Design review of a minibinder against N-(5'-phosphoribosyl)anthranilate isomerase

The surface this binder covers on N-(5'-phosphoribosyl)anthranilate isomerase, a tryptophan biosynthesis enzyme taken here from Alphaproteobacteria, is assembled from helices, strands and the loops between them. Its residues lie far apart in the sequence and are brought together by the fold, forming a patch in which acidic and basic side chains mix with neutral polar and nonpolar ones.

Target sequence: MTTEVKICGINSAEAMQSTLDAGADYVGLVFFERSPRNVDLAMARTLADMARDRLQVIALVVDADDALLEAIAREVAPHLIQLHGKETPKRANDVRRQFGIPVMKAVSVAGPDDVRGALAYDGFVDRLLFDAKPRADEPGALPGGNGVAFDWEALAAVERDANDLLADCILAGGLTPENVAEAVRLTGVRAVDVSSGVESSPGVKDAERIRRFISAAKTANQTP

The starting design, a helical minibinder of 64 residues: MWEELFERKSVEELRRFFERLFGFLMLRHMRRRGVNPDDDRQFLEAAREFARENEHIVENILAR

In silico complex, binder last:
Amino acid sequence: MTTEVKICGINSAEAMQSTLDAGADYVGLVFFERSPRNVDLAMARTLADMARDRLQVIALVVDADDALLEAIAREVAPHLIQLHGKETPKRANDVRRQFGIPVMKAVSVAGPDDVRGALAYDGFVDRLLFDAKPRADEPGALPGGNGVAFDWEALAAVERDANDLLADCILAGGLTPENVAEAVRLTGVRAVDVSSGVESSPGVKDAERIRRFISAAKTANQTP
Amino acid sequence: MWEELFERKSVEELRRFFERLFGFLMLRHMRRRGVNPDDDRQFLEAAREFARENEHIVENILAR
């Protein structure tokens, strides 16, 4: 009934505890060395243990090899693997089958054709995450420019109810406590994802913004 | 083996197992089949079907 919320880029026990207390449905642990949100296996194991029976742990990787995925499966045992790189439908399905862990594919969206094109993963993955990006054709975009607004229109323009993969997508990209309720109402998504929008600086979560984000997302459809 | 869950667990324990541990996947499975999740018989039938269709995933969780 209420919108599900994923808080991505959790990299400390303090941030995990804040996320648990605020009532998130998912946490994202990032395994990508170039990210300020990267976690090693030991920290990820500790964070996953904190989450245990309270919320679902999603391991985010970018074009990871089997050795890394095996270590994640063994040491972290996430509920879901998020493929955020250039993984093909075949690669995604191979990961899903080999490790026995559900797979979500992140897809960058600039327009409705990107949303429709994600159906190439139908039958190969368990869920889609649409990563909303500012349009590349707007150089020097205004500081207040909202790339999320462009991506929301792309989702709103595509009929999604006829296909479970599209209907159950997670909306990501540029979401904040200030805009997430509108994004939910406009697109009708059942799940949202946030990372930088609840941070005080790259990779450092802000507990108050986490609380505000989750509250805004989960009450978006309760206002008559 | 996942079949033993249904012999050893109460319906409340099975709800916790499938809905909490698999979350969205179990919810989607029930929606696709028009299952009333509050009806214990419908839930149990759906959960058995889910485990059979997703045996690898379910067995992976049980092996933890």

Every structure and outcome here comes from a prediction model, with nothing measured in a lab. Each round makes a replacement in the best design so far and is judged against that design. At the outset this is the starting design, which the model cannot place reliably on the target.

Round 1 is H29F, in the binder's third helix: no change in predicted binding. The histidine has no dependable contacts to compare, since the starting design's position is uncertain, and the phenylalanine finds no consistent partner on the target. A nonpolar ring generally helps only when it has a surface to lie against, which may be why this one adds nothing. The starting design remains the best design so far.

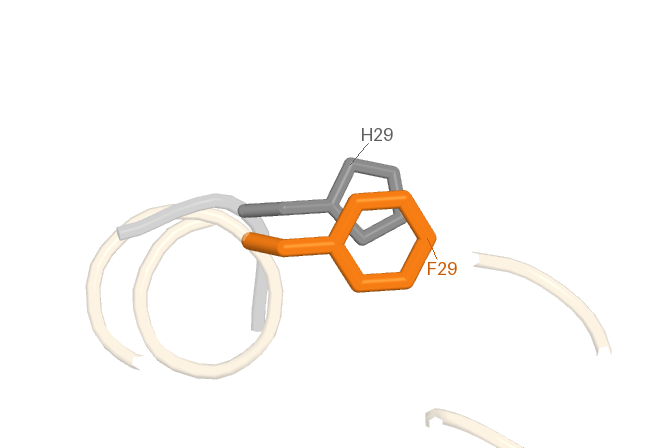
Close-up of H29F with the old side chain in gray and the new one in orange; target residues, blue in these close-ups, are too distant to appear here. In every panel, a dashed line is a polar contact in that particular model; the description keeps to bonds found in a majority of the models.

With R64F, in round 2, predicted binding weakens. This replacement turns the binder's last residue, in the tail after the fourth helix, from a flexible, positively charged side chain into an aromatic one. Neither version settles into a reliable position on the target, so the contacts do not explain the loss. The binder keeps R64.

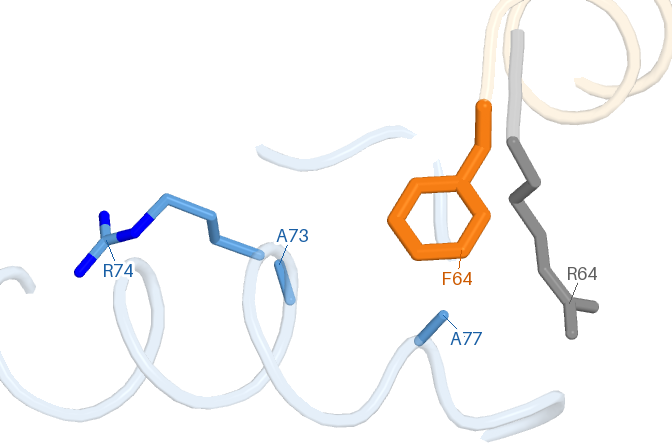
The binder's R64F replacement, shown with target residues A73, R74 and A77.

Next to the best design so far, the H56R variant of round 3 is predicted to bind the target about equally well. Position 56 lies in the binder's fourth helix, where arginine brings longer reach and a full positive charge in place of a mostly neutral ring. The binder's placement is uncertain before and after, so no interaction can be assigned to either side chain. The replacement is not carried forward.

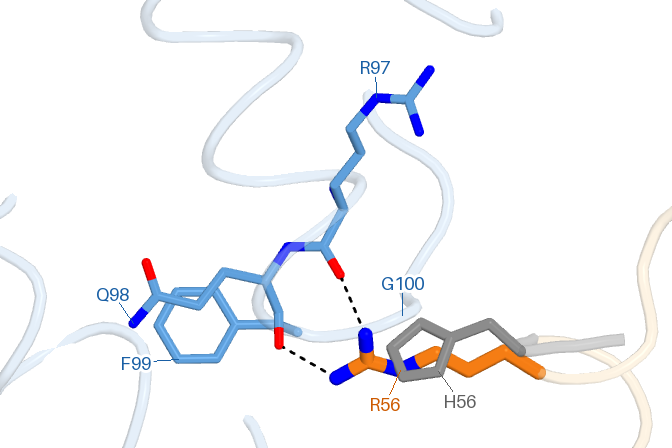
The binder's H56R replacement, shown with target residues R97, Q98, F99 and G100.

Round 4 tries F22Y, in the second helix: essentially no change in computed binding. Tyrosine preserves the aromatic ring and adds a hydroxyl at its tip, a modest chemical step. Since the model still cannot say where the binder sits, the tie is weak evidence about what this position tolerates in a formed interface. The binder keeps F22.

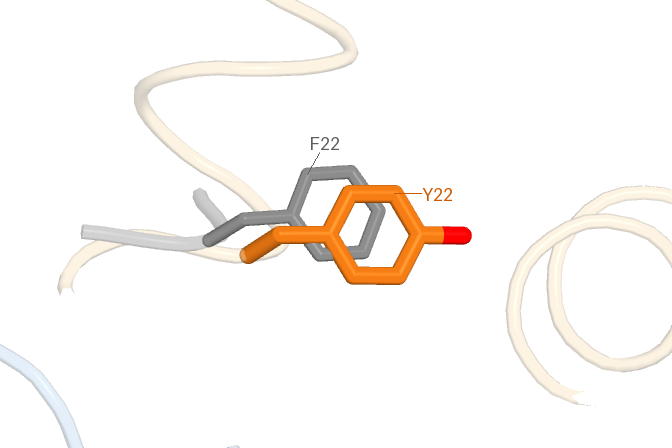
The binder's F22Y replacement, with no target residue near enough to be drawn.

With R28M, in round 5, modelled binding weakens. Methionine keeps a long, flexible side chain at this third-helix position but gives up the charge and hydrogen-bond donors of arginine. Those polar features may matter, although there is no trustworthy arrangement of either complex in which to check the idea. The starting design stays in place.

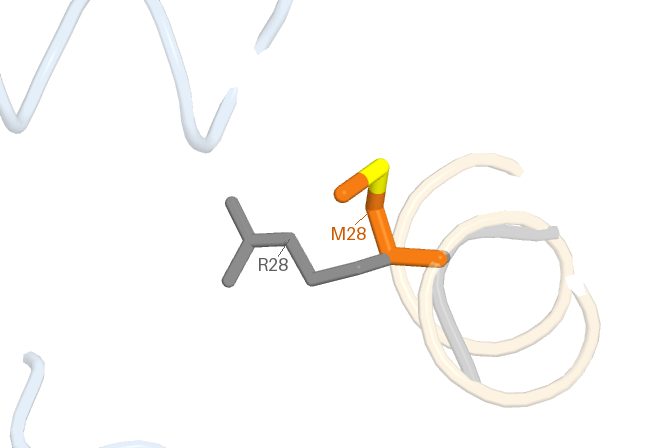
The R28M replacement, with the old binder overlaid on the new pose and no target residue near enough to be drawn.

Compared with the best design so far, the L27R variant of round 6 is predicted to bind the target better. The binder now takes up a defined position, which it lacks with leucine. Its new R27, in the third helix, forms a salt bridge with target E4 and rests against target M1. It also comes close to target R127, a like charge, but the pairing with the glutamate appears to outweigh that cost. A reasonable inference is that arginine supplies an anchor to this strand residue that a nonpolar leucine cannot. L27R is carried forward.

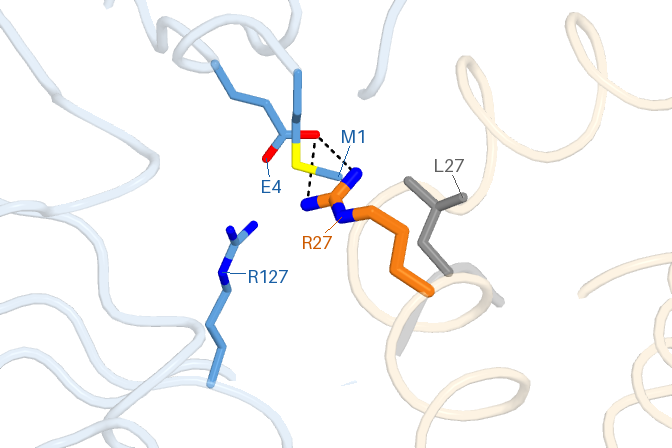
The binder's L27R replacement, shown with target residues M1, E4 and R127.

Round 7 makes H56T on this new background: predicted binding is about the same. Binder H56 lies against G100 in a target loop, whereas the shorter threonine makes no lasting contact with the target. Losing that packing costs nothing evident, which suggests it contributes little in this design. With no gain from threonine either, H56 stays.

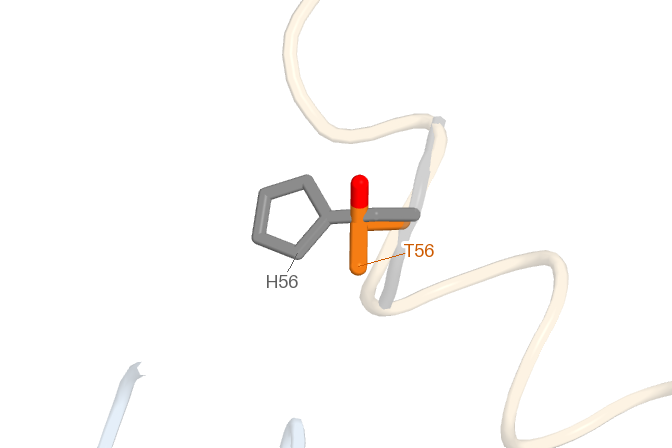
The H56T replacement, with the old binder superimposed on the new pose and no target residue within drawing range.

With L25F, in round 8, binding is expected to weaken. Binder L25, in the third helix, sits against target P102, a nonpolar pairing of leucine with the proline ring. With phenylalanine there, the model no longer finds a dependable position for the binder. Both side chains are hydrophobic, so the likely problem is shape: the larger, flat ring may not fit the space that the branched leucine occupies. L25 is retained.

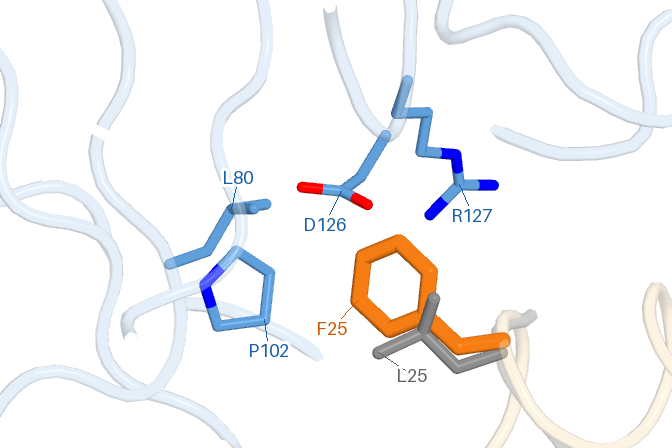
The binder's L25F replacement, shown with target residues L80, P102, D126 and R127.

Set beside the best design so far, the R31S variant of round 9 is predicted to bind worse. Binder R31, further along the third helix, forms salt bridges with target D164 and D168 while lying near the positive charge of target R190. Serine is short and neutral, and it keeps no regular contact with the target. Any relief from repulsion is apparently too small to pay for the lost salt bridges, and R31 stays.

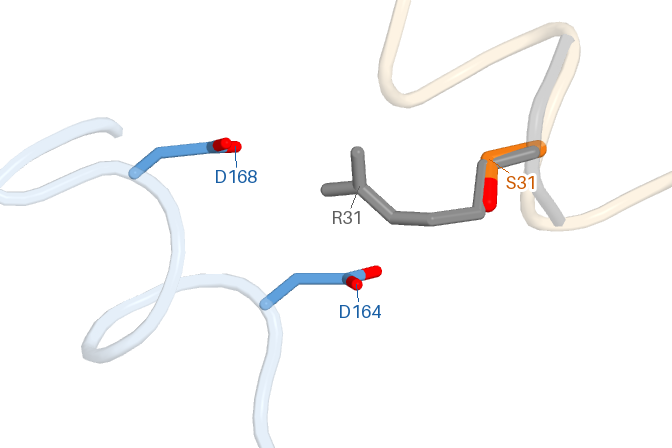
The binder's R31S replacement, shown with target residues D164 and D168.

Round 10 is L21Q, in the second helix: a far better binder by prediction. Binder L21 only grazes target D53, Q56 and H79, all of them polar. Glutamine is of broadly similar size but ends in an amide, and it forms hydrogen bonds with target D53 and H79. The gain plausibly comes from giving a polar patch a polar partner. Binder E19 also ends up near target E4, a pairing of like charges that does not prevent the improvement. The best design so far becomes L27R+L21Q.

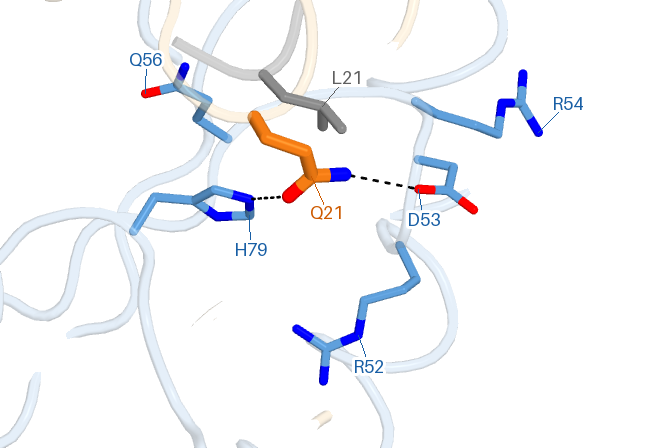
The binder's L21Q replacement, shown with target residues R52, D53, R54, Q56 and H79.

With R20D, at the neighboring position in round 11, predicted binding improves. Binder R20 makes a backbone hydrogen bond to target Q56, and D20 keeps that bond and adds one to target H79. The aspartate also sits near target D53, so simple charge matching does not explain the result.

The rest of the interface adjusts as well. Binder F22 comes to rest on target P102, binder R32 forms a salt bridge with target D168, and binder N54 hydrogen-bonds to target R96. Binder E19 is no longer close to target E4, while binder Q21 loses its hydrogen bonds to target D53 and H79. The benefit may therefore lie in how the whole binder is seated, more than in the aspartate side chain itself. R20D is carried forward, giving L27R+L21Q+R20D.

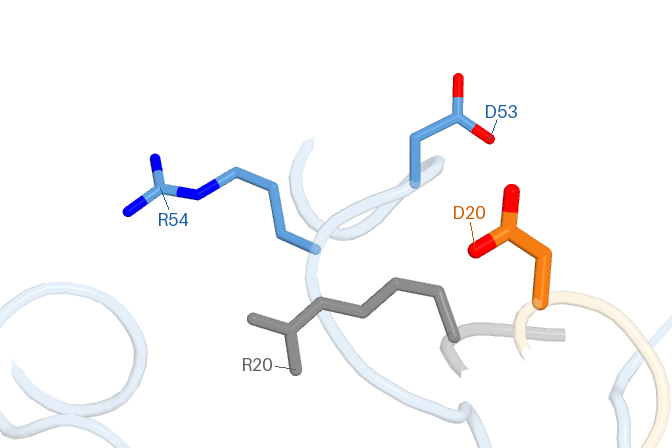
The binder's R20D replacement, shown with target residues D53 and R54.

Next to the best design so far, the F22E variant of round 12 binds far worse in the model. Glutamate still lies against target P102, as phenylalanine does, but a charged group is probably a poor partner for the nonpolar proline ring. Elsewhere, binder F24 and R32 lose their respective packing and salt bridge with target D168, and binder N54 loses its hydrogen bond to target R96. Binder R28 picks up a salt bridge with target D168, and both R28 and R32 now touch target D164, evidently without making up the difference. F22 stays.

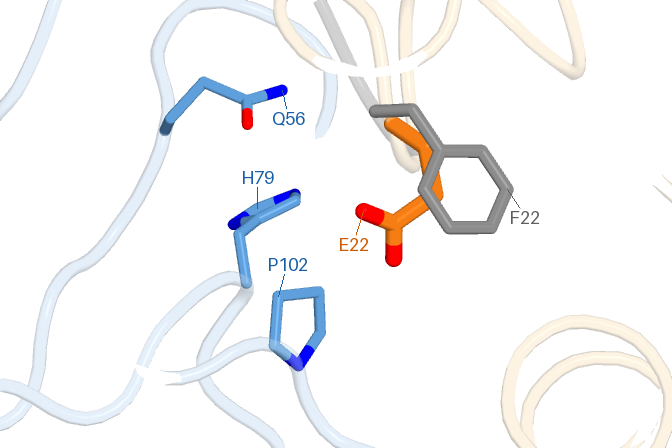
The binder's F22E replacement, shown with target residues Q56, H79 and P102.

Round 13 tests Q21F: a far worse predicted binder. In the best design so far, binder Q21 only brushes target Q56 and H79, and phenylalanine does the same, so the local contacts explain little. The visible loss is next door, where binder F22 comes off target P102. A bulky nonpolar residue beside this polar patch may disturb the seating of the second helix, a reading consistent with leucine also faring much worse than glutamine here. Q21 is retained.

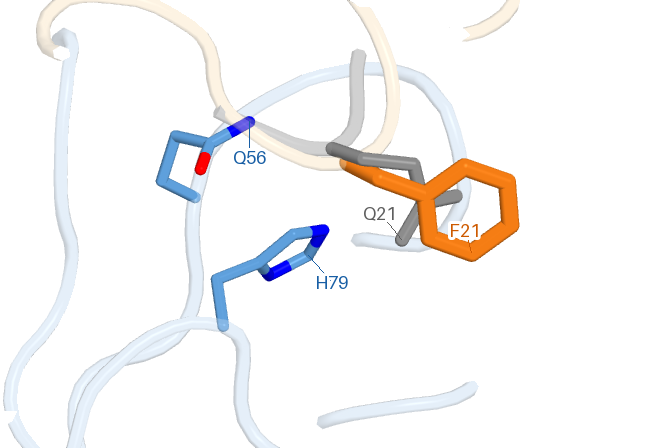
The binder's Q21F replacement, shown with target residues Q56 and H79.

With R31K, in round 14, computed binding weakens sharply. Lysine preserves the positive charge, yet it loses the salt bridge with target D168 while remaining near target R190. Binder R32 also loses its bridge to D168, binder F22 leaves target P102, and binder I57 leaves target R96. Binder R28 pairs with D168 instead, and it and R32 lean on target D164. Since both serine and lysine fall short, position 31 seems to need the reach and broad hydrogen-bonding head of arginine as well as its charge. R31 stays.

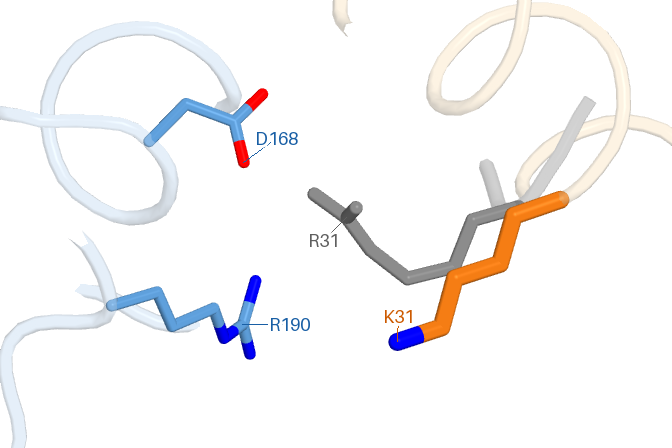
The binder's R31K replacement, shown with target residues D168 and R190.

Against the best design so far, the F22L variant of round 15 is predicted to bind far worse. Leucine gives up the packing on target P102 and makes only glancing contact with target Q56. Binder F24 moves from target D168 to L80 and D126, and binder R28 meets target D164. The salt bridge from binder R32 to target D168 disappears, as does the packing of binder H56 on target R97. Taken with the glutamate result, this suggests that position 22 needs the size and flat face of a ring, and that being hydrophobic is not enough. F22 is kept.

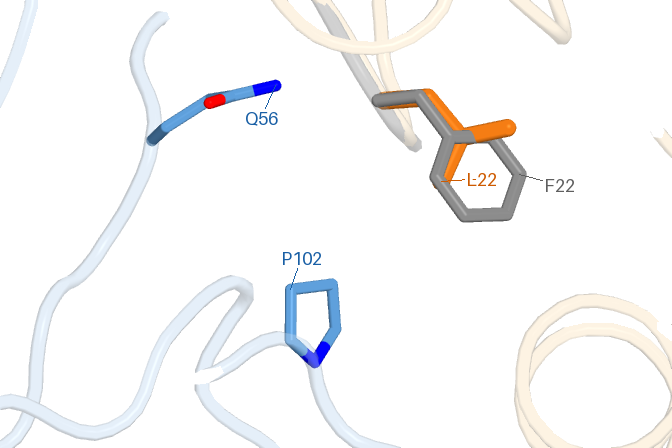
The binder's F22L replacement, shown with target residues Q56 and P102.

Round 16 is R27G: a much weaker binder, as modelled. Removing the side chain removes the salt bridge with target E4, and the binder can no longer be placed reliably. Glycine may also loosen the third helix. However, leucine suits helices well and likewise leaves the starting design without a defined position, so the missing charge pair is the simpler explanation for both. R27 stays.

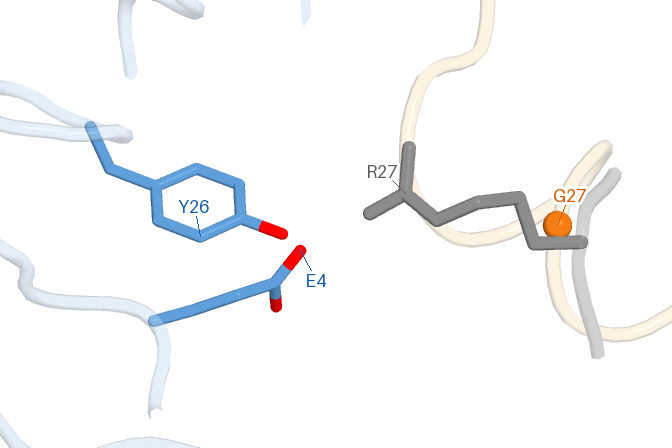
The binder's R27G replacement, shown with target residues E4 and Y26.

The best design overall is R20D+L21Q+L27R. It is predicted to bind far better than the starting design, and the model is confident of its interface.

Final sequence: MWEELFERKSVEELRRFFEDQFGFLMRRHMRRRGVNPDDDRQFLEAAREFARENEHIVENILAR

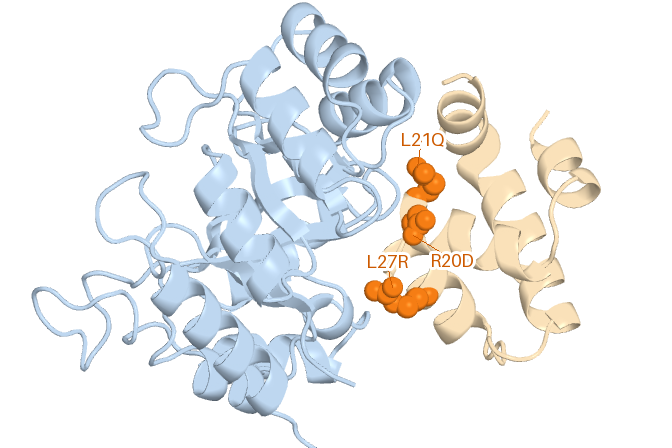
The whole final complex, with the target in pale blue, the binder in pale orange and the side chains of R20D+L21Q+L27R as orange spheres.

On this target, the predictions favor a binder whose third helix presents arginines to the acidic residues. Binder R27 pairs with target E4, and binder R31 and R32 pair with target D168. Binder R28 lies against D168 and hydrogen-bonds to the backbone of target D126. The evidence is strongest for positions 27 and 31, while the role of R32 rests on modelled contacts alone. Around target P102, the predictions favor nonpolar side chains of particular shapes, with phenylalanine at binder position 22 and leucine at 25. Tyrosine at 22 remains an open question, since its only comparison involves designs with no defined position. Near target D53, Q56 and H79, the favored binder residues are aspartate at 20 and glutamine at 21, even though the glutamine's hydrogen bonds do not persist in the final design.

The binder's fourth helix and tail extend the modelled interface. Binder N54, H56, I57 and N60 run along the target stretch from R96 to P102, and binder R64 reaches the backbone of target A73. Position 56 appears tolerant in the backgrounds tried, whereas positions 54, 57 and 60 are untested, as is binder F24, which lies against target R127 and D168. The predictions argue against leucine or glycine at 27, serine or even lysine at 31, glutamate or leucine at 22, phenylalanine at 25, large nonpolar residues at 21 and a return to arginine at 20. On less certain structural grounds, they also favor keeping arginine at 28 and 64 over the nonpolar residues tried there.